The target is a DUF2624 family protein from Oceanobacillus, and the sequence used may be a single domain of it.

Target sequence: MSVILKEIIKNKMKQLRKEELLYYSNQYGITLTETEAKHILKYIHENDFDIFSLQEIDKLHKKIAEITNHATANKAKNLFLQIITAYGLENYFQ

The site is mostly helical. It offers a greasy patch (Ile4, Leu5, Ile8, Ile9), charged residues (Lys12, Glu19, Glu20), a tyrosine cluster (Tyr23, Tyr24, Tyr28) and a stretch from Thr85 to Tyr92. The binder is a nanobody, numbered straight along its chain and not by an antibody scheme.

Starting binder: QVQLVETGGGLVQPGGSLRLSCTASGFTLSLVLTTWYRQAPGKQRELVAVIFPFDGDTNYTDSVRGRFTISRDNTKNMVYLQMNSLKPEDTAVYYCNVGGNNSWGQGTQVTVSS

Here is the predicted structure of the unmutated complex.
């Protein structure tokens, strides 16, 4: 796994905008309010979030459930797992 | 199973240009991270360029920034690497990769003669 690629992906995640989150979540059947999206992004940006840590992904899942609800958080988790499996990204995690 | 096919390599003079192509069966390339790597003889495989899924944002290693351009044609489901101002140091086998998986194609040889 390339350390440079991992950093490029982390920096891309730091630049994620509210409008992008709302647009893509809606395309995947996940409805977020503007306030919910803002709070989710605040958590991601403020916690030096490591998207490649399974432990931090689990924390994000729980945080999304607090901001929204368990059904929304479970949809987001299942989508994330489907993307990882379908595109062979498992080697980037842990 | 992912099958990666790289094409477009060849012999070129310093300062010349080549365009490499990548296809990956079983993947929609607009939905995955696609990267170009290269490996010179006796060296480790190194990152060259990345194109992100969805918005198509790009990034490059410093040694190729400004000379190489990664792009994607969603209609053809292909990713390209345009290489300009080629240098002898760019001589390598070039590989595309989908996501971070450990399955690699045979690559395409780029040789820049001094």
């Amino acid at each position: 796994m390339s350390v440079i690629l991992k950093e490029i992906i982390k920096n891309k995640m730091k630049q994620l905008r509210k409008e992008e989150l709302l647009y893509y979540s809606n395309q995947y059947g996940i409805t977020l309010t503007e306030t919910e999206a803002k709070h989710i992004l605040k958590y991601i940006h403020e916690n030096d979030f490591d998207i490649f840590s399974l432990q931090e992904i689990d924390k994000l899942h729980k945080k999304i459930a607090e901001i929204t609800n368990h059904a929304t958080a479970n949809k987001a988790k299942n989508l994330f797992l489907q993307i990882i499996t379908a595109y062979g990204l498992e080697n980037y995690f842990q | 199973q992912v099958q990666l096919v790289e094409t477009g390599g060849g012999l070129v003079q310093p300062g010349g240009s080549l365009r490499l192509s990548c296809t990956a069966s079983g993947f929609t390339l607009s939905l995955v991270l696609t990267t170009w790597y290269r490996q010179a003889p006796g060296k480790q495989r190194e990152l060259v360029a990345v194109i992100f899924p969805f918005d198509g944002d790009t990034n490059y290693t410093d040694s190729v920034r400004g000379r190489f351009t990664i792009s994607r044609d969603n209609t053809k489901n292909m990713v390209y690497l345009q290489m300009n101002s080629l240098k002898p140091e760019d001589t390598a086998v070039y590989y595309c990769n989908v996501g971070g998986n450990n399955s690699w194609g045979q690559g395409t040889q780029v040789t820049v003669s001094s």

All structures and outcomes here come from computer prediction, and none from an assay. Each candidate is compared with the parent sequence, meaning the best design up to that point.

The first candidate has phenylalanine in place of both Asp55 (CDR2) and Gly99 (CDR3). Asp55 forms a salt bridge with target Lys12 but lies near the like-charged Glu20, while Gly99 only grazes target Tyr87, Leu89 and Tyr92. Predicted binding is better than that of the parent sequence, and both swaps are kept. Phe55 rests on target Glu20, Tyr23 and Tyr24, Phe99 meets target Met1, Ile9 and Leu89, and the binder's Pro53 backbone gains a hydrogen bond to target Tyr24. Trading a repelled charge for a ring beside tyrosines plausibly helps, though neither swap is tested alone.

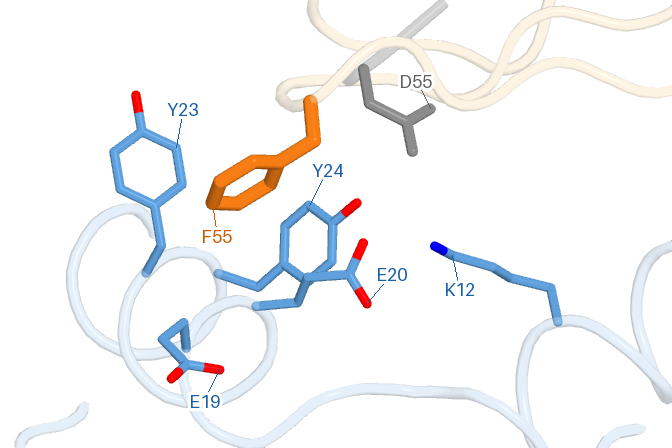
Phenylalanine in place of Asp55, with the old side chain gray, the new one orange, and target Lys12, Glu20, Tyr23 and Tyr24 blue. The close-ups each come from a single predicted structure, whose polar contacts are dashed; some don't hold up in repeat predictions, and the text doesn't count them.

The next candidate puts serine in place of Asn102, a CDR3 residue hydrogen-bonded to target Tyr92. Its modelled binding resembles that of the parent sequence, which stays. Serine finds no lasting contact, so that bond seems to contribute little.

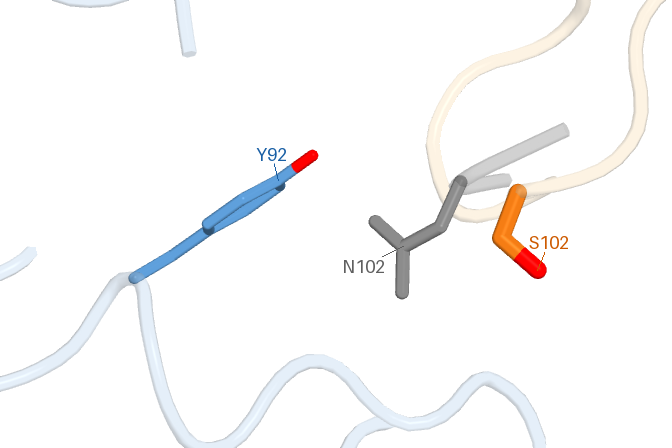
Serine in place of Asn102, with target Tyr92.

Serine in place of Leu33 (CDR1) comes with tyrosine in place of Phe99. Leu33 touches target Ile9, and Phe99 touches target Met1, Ile9 and Leu89. The predicted effect on binding is strongly negative. The binder has no reliable placement, so new contacts cannot be read. Both swaps bring hydroxyls to a greasy surface, and either could be responsible.

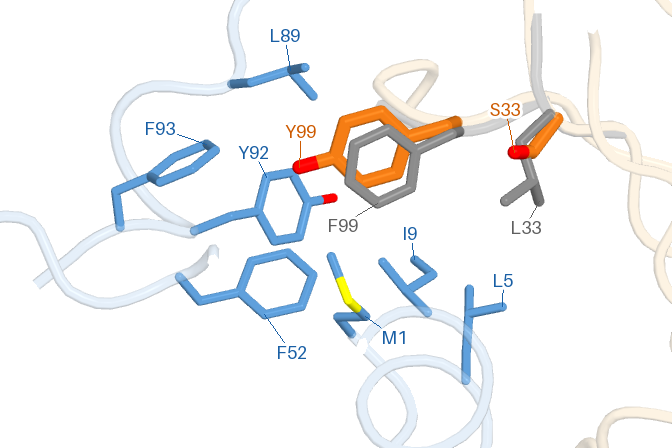
Serine in place of Leu33 and tyrosine in place of Phe99, overlaid on the earlier pose near target Met1, Leu5, Ile9 and Leu89.

Another candidate has tyrosine in place of Phe55, which lies against target Glu20, Tyr23 and Tyr24, and glycine in place of Asp57, a CDR2 residue paired with target Lys12. A large impairment is predicted, and the pose becomes uncertain. Losing the salt bridge is a likely cause, although the added hydroxyl cannot be cleared.

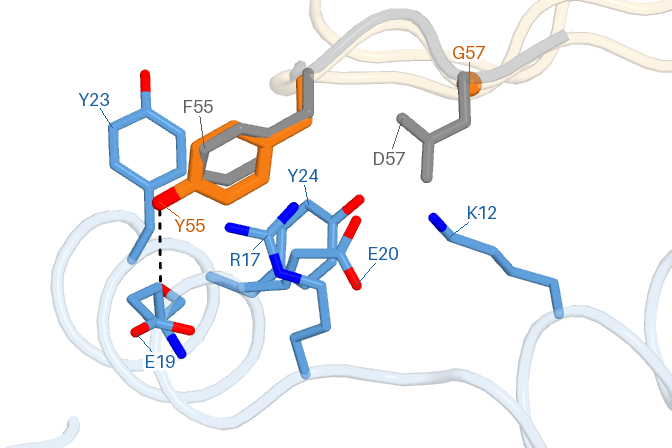
Tyrosine in place of Phe55 and glycine in place of Asp57, with target Lys12, Glu20, Tyr23 and Tyr24.

Isoleucine in place of Gly100 adds bulk where CDR3 just brushes target Tyr87, Leu89 and Tyr92. Computed binding is on par with that of the parent sequence, and the swap is not kept. Ile100 settles against target Tyr87, but the binder's Phe27 leaves that residue and its Phe99 leaves target Ile9. Gains and losses may simply cancel.

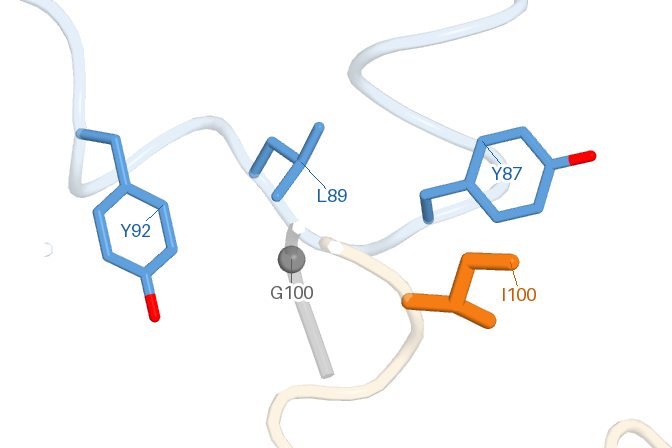
Isoleucine in place of Gly100, with target Tyr87, Leu89 and Tyr92.

Leucine in place of Asp57 is combined with tyrosine in place of Phe99, altering the partner of target Lys12 and the ring on target Met1, Ile9 and Leu89. The variant's predicted binding trails far behind that of the parent sequence, with no dependable pose. Leucine cannot pair with lysine, which may be explanation enough, and the tyrosine's share is unknown.

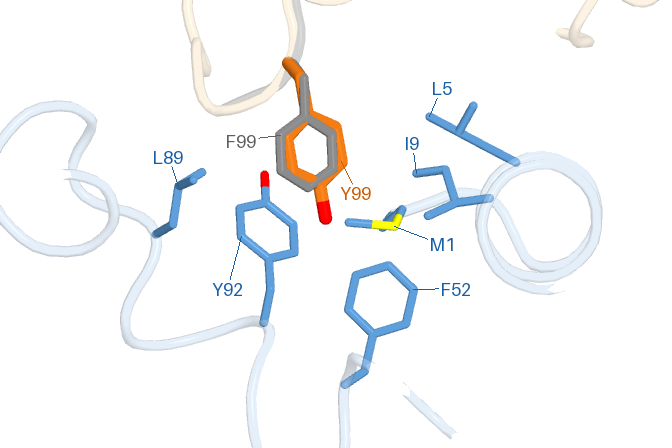
Tyrosine in place of Phe99, overlaid on the earlier pose near target Met1, Ile9 and Leu89.

Within CDR2, the next candidate has leucine in place of Phe52 and glycine in place of Phe55. The first ring covers target Ile8, Ile9 and Lys12, and the second covers target Glu20, Tyr23 and Tyr24. The computed effect is sharply negative, leaving the binder's position unresolved. Removing two rings together probably gives up too much packing surface.

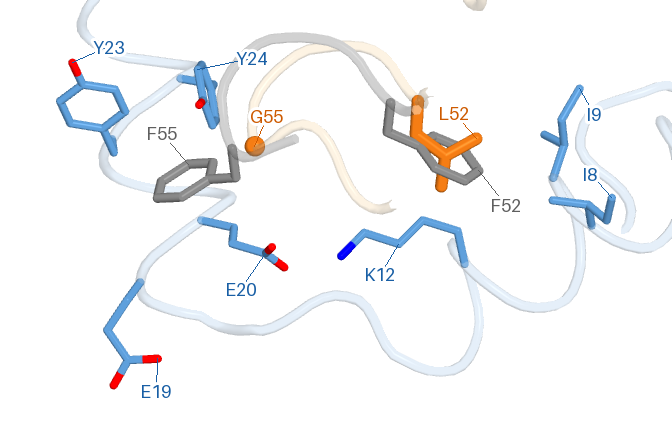
Leucine in place of Phe52 and glycine in place of Phe55, with target Ile8, Lys12, Tyr23 and Tyr24.

Glutamate in place of Leu33 changes only the side chain resting on target Ile9. The prediction is a severe impairment, and no trustworthy complex emerges. A charge is likely costly here, since it would shed water and find only hydrocarbon in return.

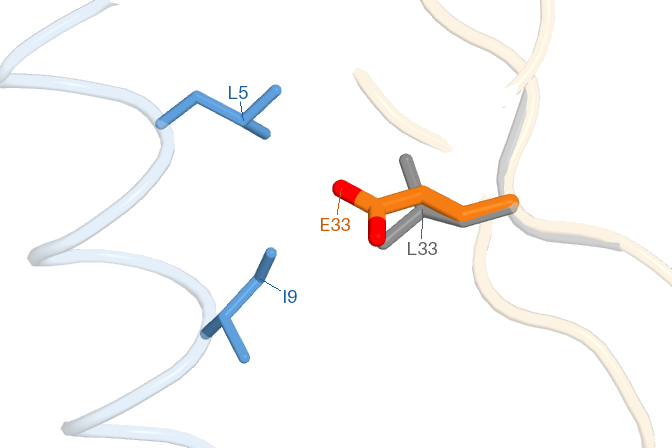
Glutamate in place of Leu33, overlaid on the earlier pose near target Leu5 and Ile9.

Methionine in place of Asp57 is also a lone swap, at the residue that bridges to target Lys12 and sits close to target Glu20. Predicted binding is far worse than that of the parent sequence, without a credible pose. This isolates position 57 and suggests that the salt bridge is worth more than relief from the nearby like charge.

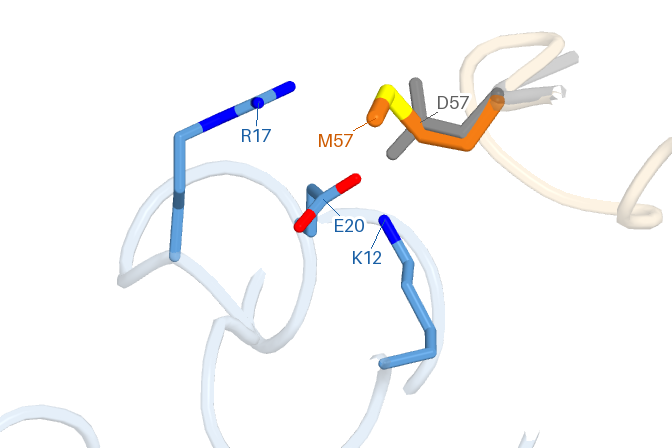
Methionine in place of Asp57, overlaid on the earlier pose near target Lys12, Arg17 and Glu20.

Isoleucine in place of Phe54, the CDR2 ring among target Tyr23, Tyr24, Gln27 and Tyr28, accompanies tyrosine in place of Asp57, the partner of target Lys12. Modelled binding falls well short of the parent sequence's, and the placement is unreliable. Losing the aspartate could account for this, so little is learned about Phe54.

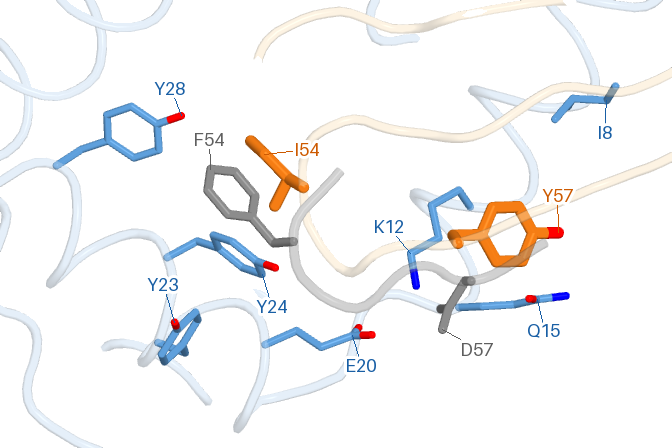
Isoleucine in place of Phe54 and tyrosine in place of Asp57, with target Lys12, Tyr23, Tyr24 and Tyr28.

A further candidate has glutamate in place of Leu31, a CDR1 residue skimming target Tyr28, and glycine in place of Phe99, which contacts target Met1, Ile9 and Leu89. The predicted effect is neutral, so the parent sequence stands. Glu31 remains peripheral, Gly99 only grazes target Tyr87 and Leu89, and the binder's Val50 regains contact with target Ile8. Unless the swaps offset each other, the ring at 99 is dispensable, hinting that Phe55 drove the first gain.

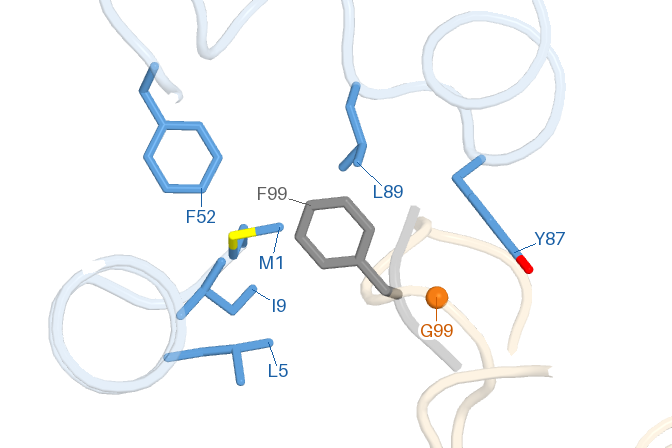
Glycine in place of Phe99, with target Met1, Ile9, Tyr87 and Leu89.

Proline in place of Leu33, which touches target Ile9, is paired with phenylalanine in place of Val50, a CDR2 residue in light contact with target Leu5 and Ile8. A major impairment is predicted, with no settled pose. Proline may distort the backbone, or the larger ring may crowd the target helix.

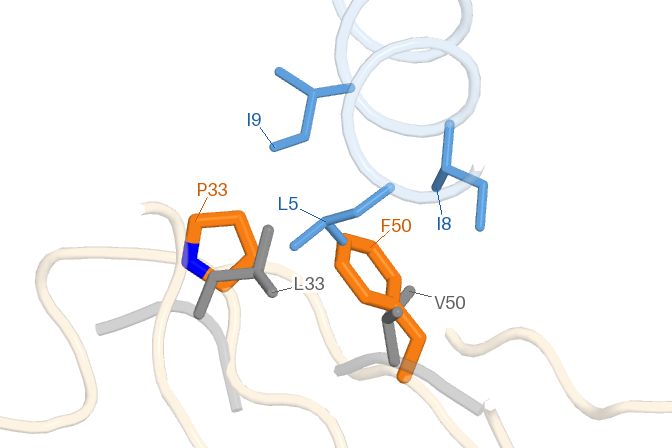
Proline in place of Leu33 and phenylalanine in place of Val50, with target Leu5, Ile8 and Ile9.

Serine in place of Leu31 shrinks a side chain that scarcely reaches target Tyr28. Predicted binding is better than that of the parent sequence, and the swap is carried forward. Serine is just as peripheral, and the binder's Phe27 loses its contact with target Tyr87. The contacts do not explain the gain.

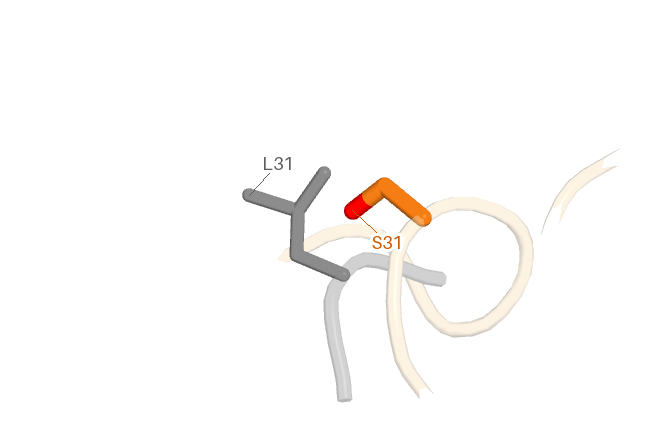
Serine in place of Leu31, with no target residue near enough to draw.

The next candidate puts proline in place of Phe55, now against target Glu19, Glu20 and Tyr23, and leucine in place of Phe99, still on target Met1, Ile9 and Leu89. Its computed binding trails that of the parent sequence. Pro55 reaches only target Glu20, and Leu99 lets go of target Leu89. The binder also loses the hydrogen bond from Pro53 to target Tyr24, though its Phe54 backbone makes one instead, and a salt bridge between its Asp57 and target Arg17. Reduced packing at 55 is a plausible cause, but it is not isolated.

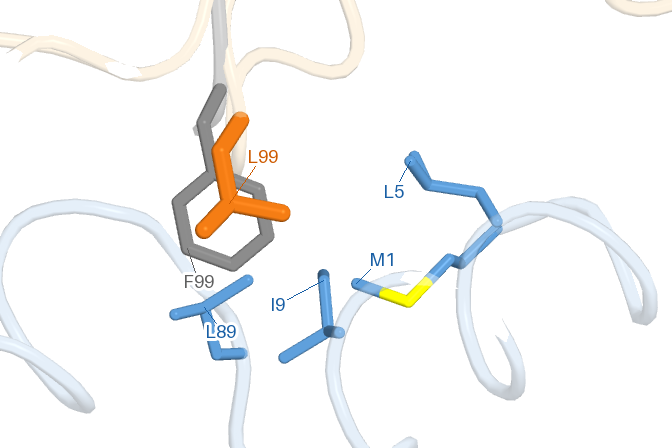
Leucine in place of Phe99, with target Met1, Leu5, Ile9 and Leu89.

Leucine in place of Phe52 and glycine in place of Phe55 return, this time alongside Ser31. Here Phe52 touches target Ile8 and Lys12, and Phe55 touches target Glu19, Glu20 and Tyr23. The modelled effect is heavily negative, again without a reliable pose. At least one of these rings appears necessary.

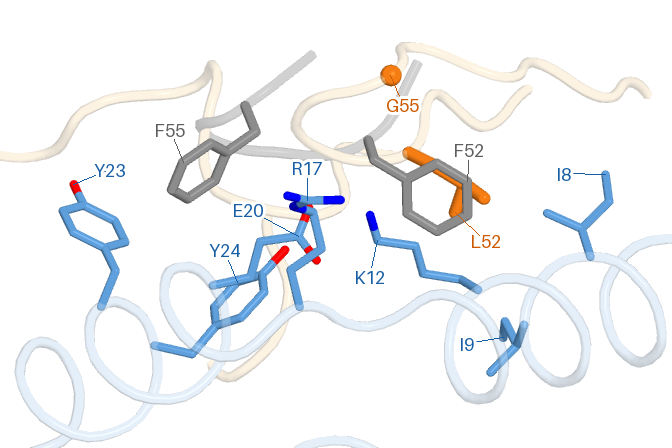
Leucine in place of Phe52 and glycine in place of Phe55, with target Ile8, Lys12, Glu20 and Tyr23.

Another candidate has glycine in place of both Phe99, on target Met1, Ile9 and Leu89, and Asn101, a CDR3 residue with no lasting target contact. A large improvement is predicted, and both swaps are kept. Gly99 touches the target only lightly, but Gly101 forms a backbone-to-backbone hydrogen bond with target Tyr87. The binder's Val32 and Leu33 also close on that tyrosine, with Leu33 adding a backbone hydrogen bond. A slimmer, more flexible loop probably allows this approach. Glycine at 99 brought no gain when paired with Glu31, which points toward Gly101 or the combination without settling it.

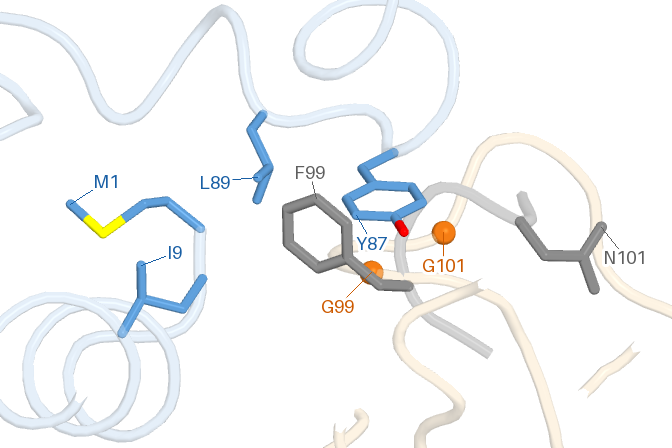
Glycine in place of Phe99 and Asn101, with target Met1, Ile9, Tyr87 and Leu89.

This candidate is the best overall, with a confidently modelled interface and predicted binding far better than the start's. It carries serine in place of Leu31, phenylalanine in place of Asp55 and glycine in place of Asn101, while position 99 is back to its original glycine.

Final binder: QVQLVETGGGLVQPGGSLRLSCTASGFTLSSVLTTWYRQAPGKQRELVAVIFPFFGDTNYTDSVRGRFTISRDNTKNMVYLQMNSLKPEDTAVYYCNVGGGNSWGQGTQVTVSS

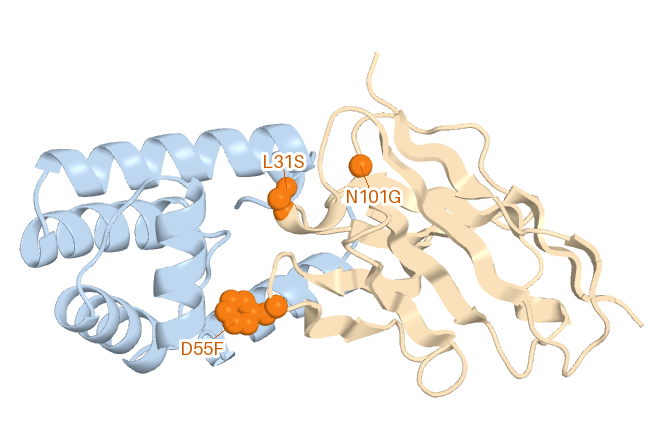
The final complex, with the target pale blue, the binder pale orange and the side chains that differ from the start as orange spheres.

For this target, the predictions favor an aromatic CDR2, with Phe52 on target Ile8 and Lys12, and Phe54 and Phe55 against the tyrosine cluster. They favor aspartate at binder position 57 to pair with target Lys12, and leucine at 33 against target Ile9 and Tyr87. Glycines at binder positions 99 to 101 suit a close backbone approach to target Tyr87, and serine is preferred at 31 for reasons that remain unclear. They disfavor an uncharged residue at 57, an acidic one at 33 and stripping the rings from 52 and 55 together, while extra bulk in CDR3 shows no clear benefit.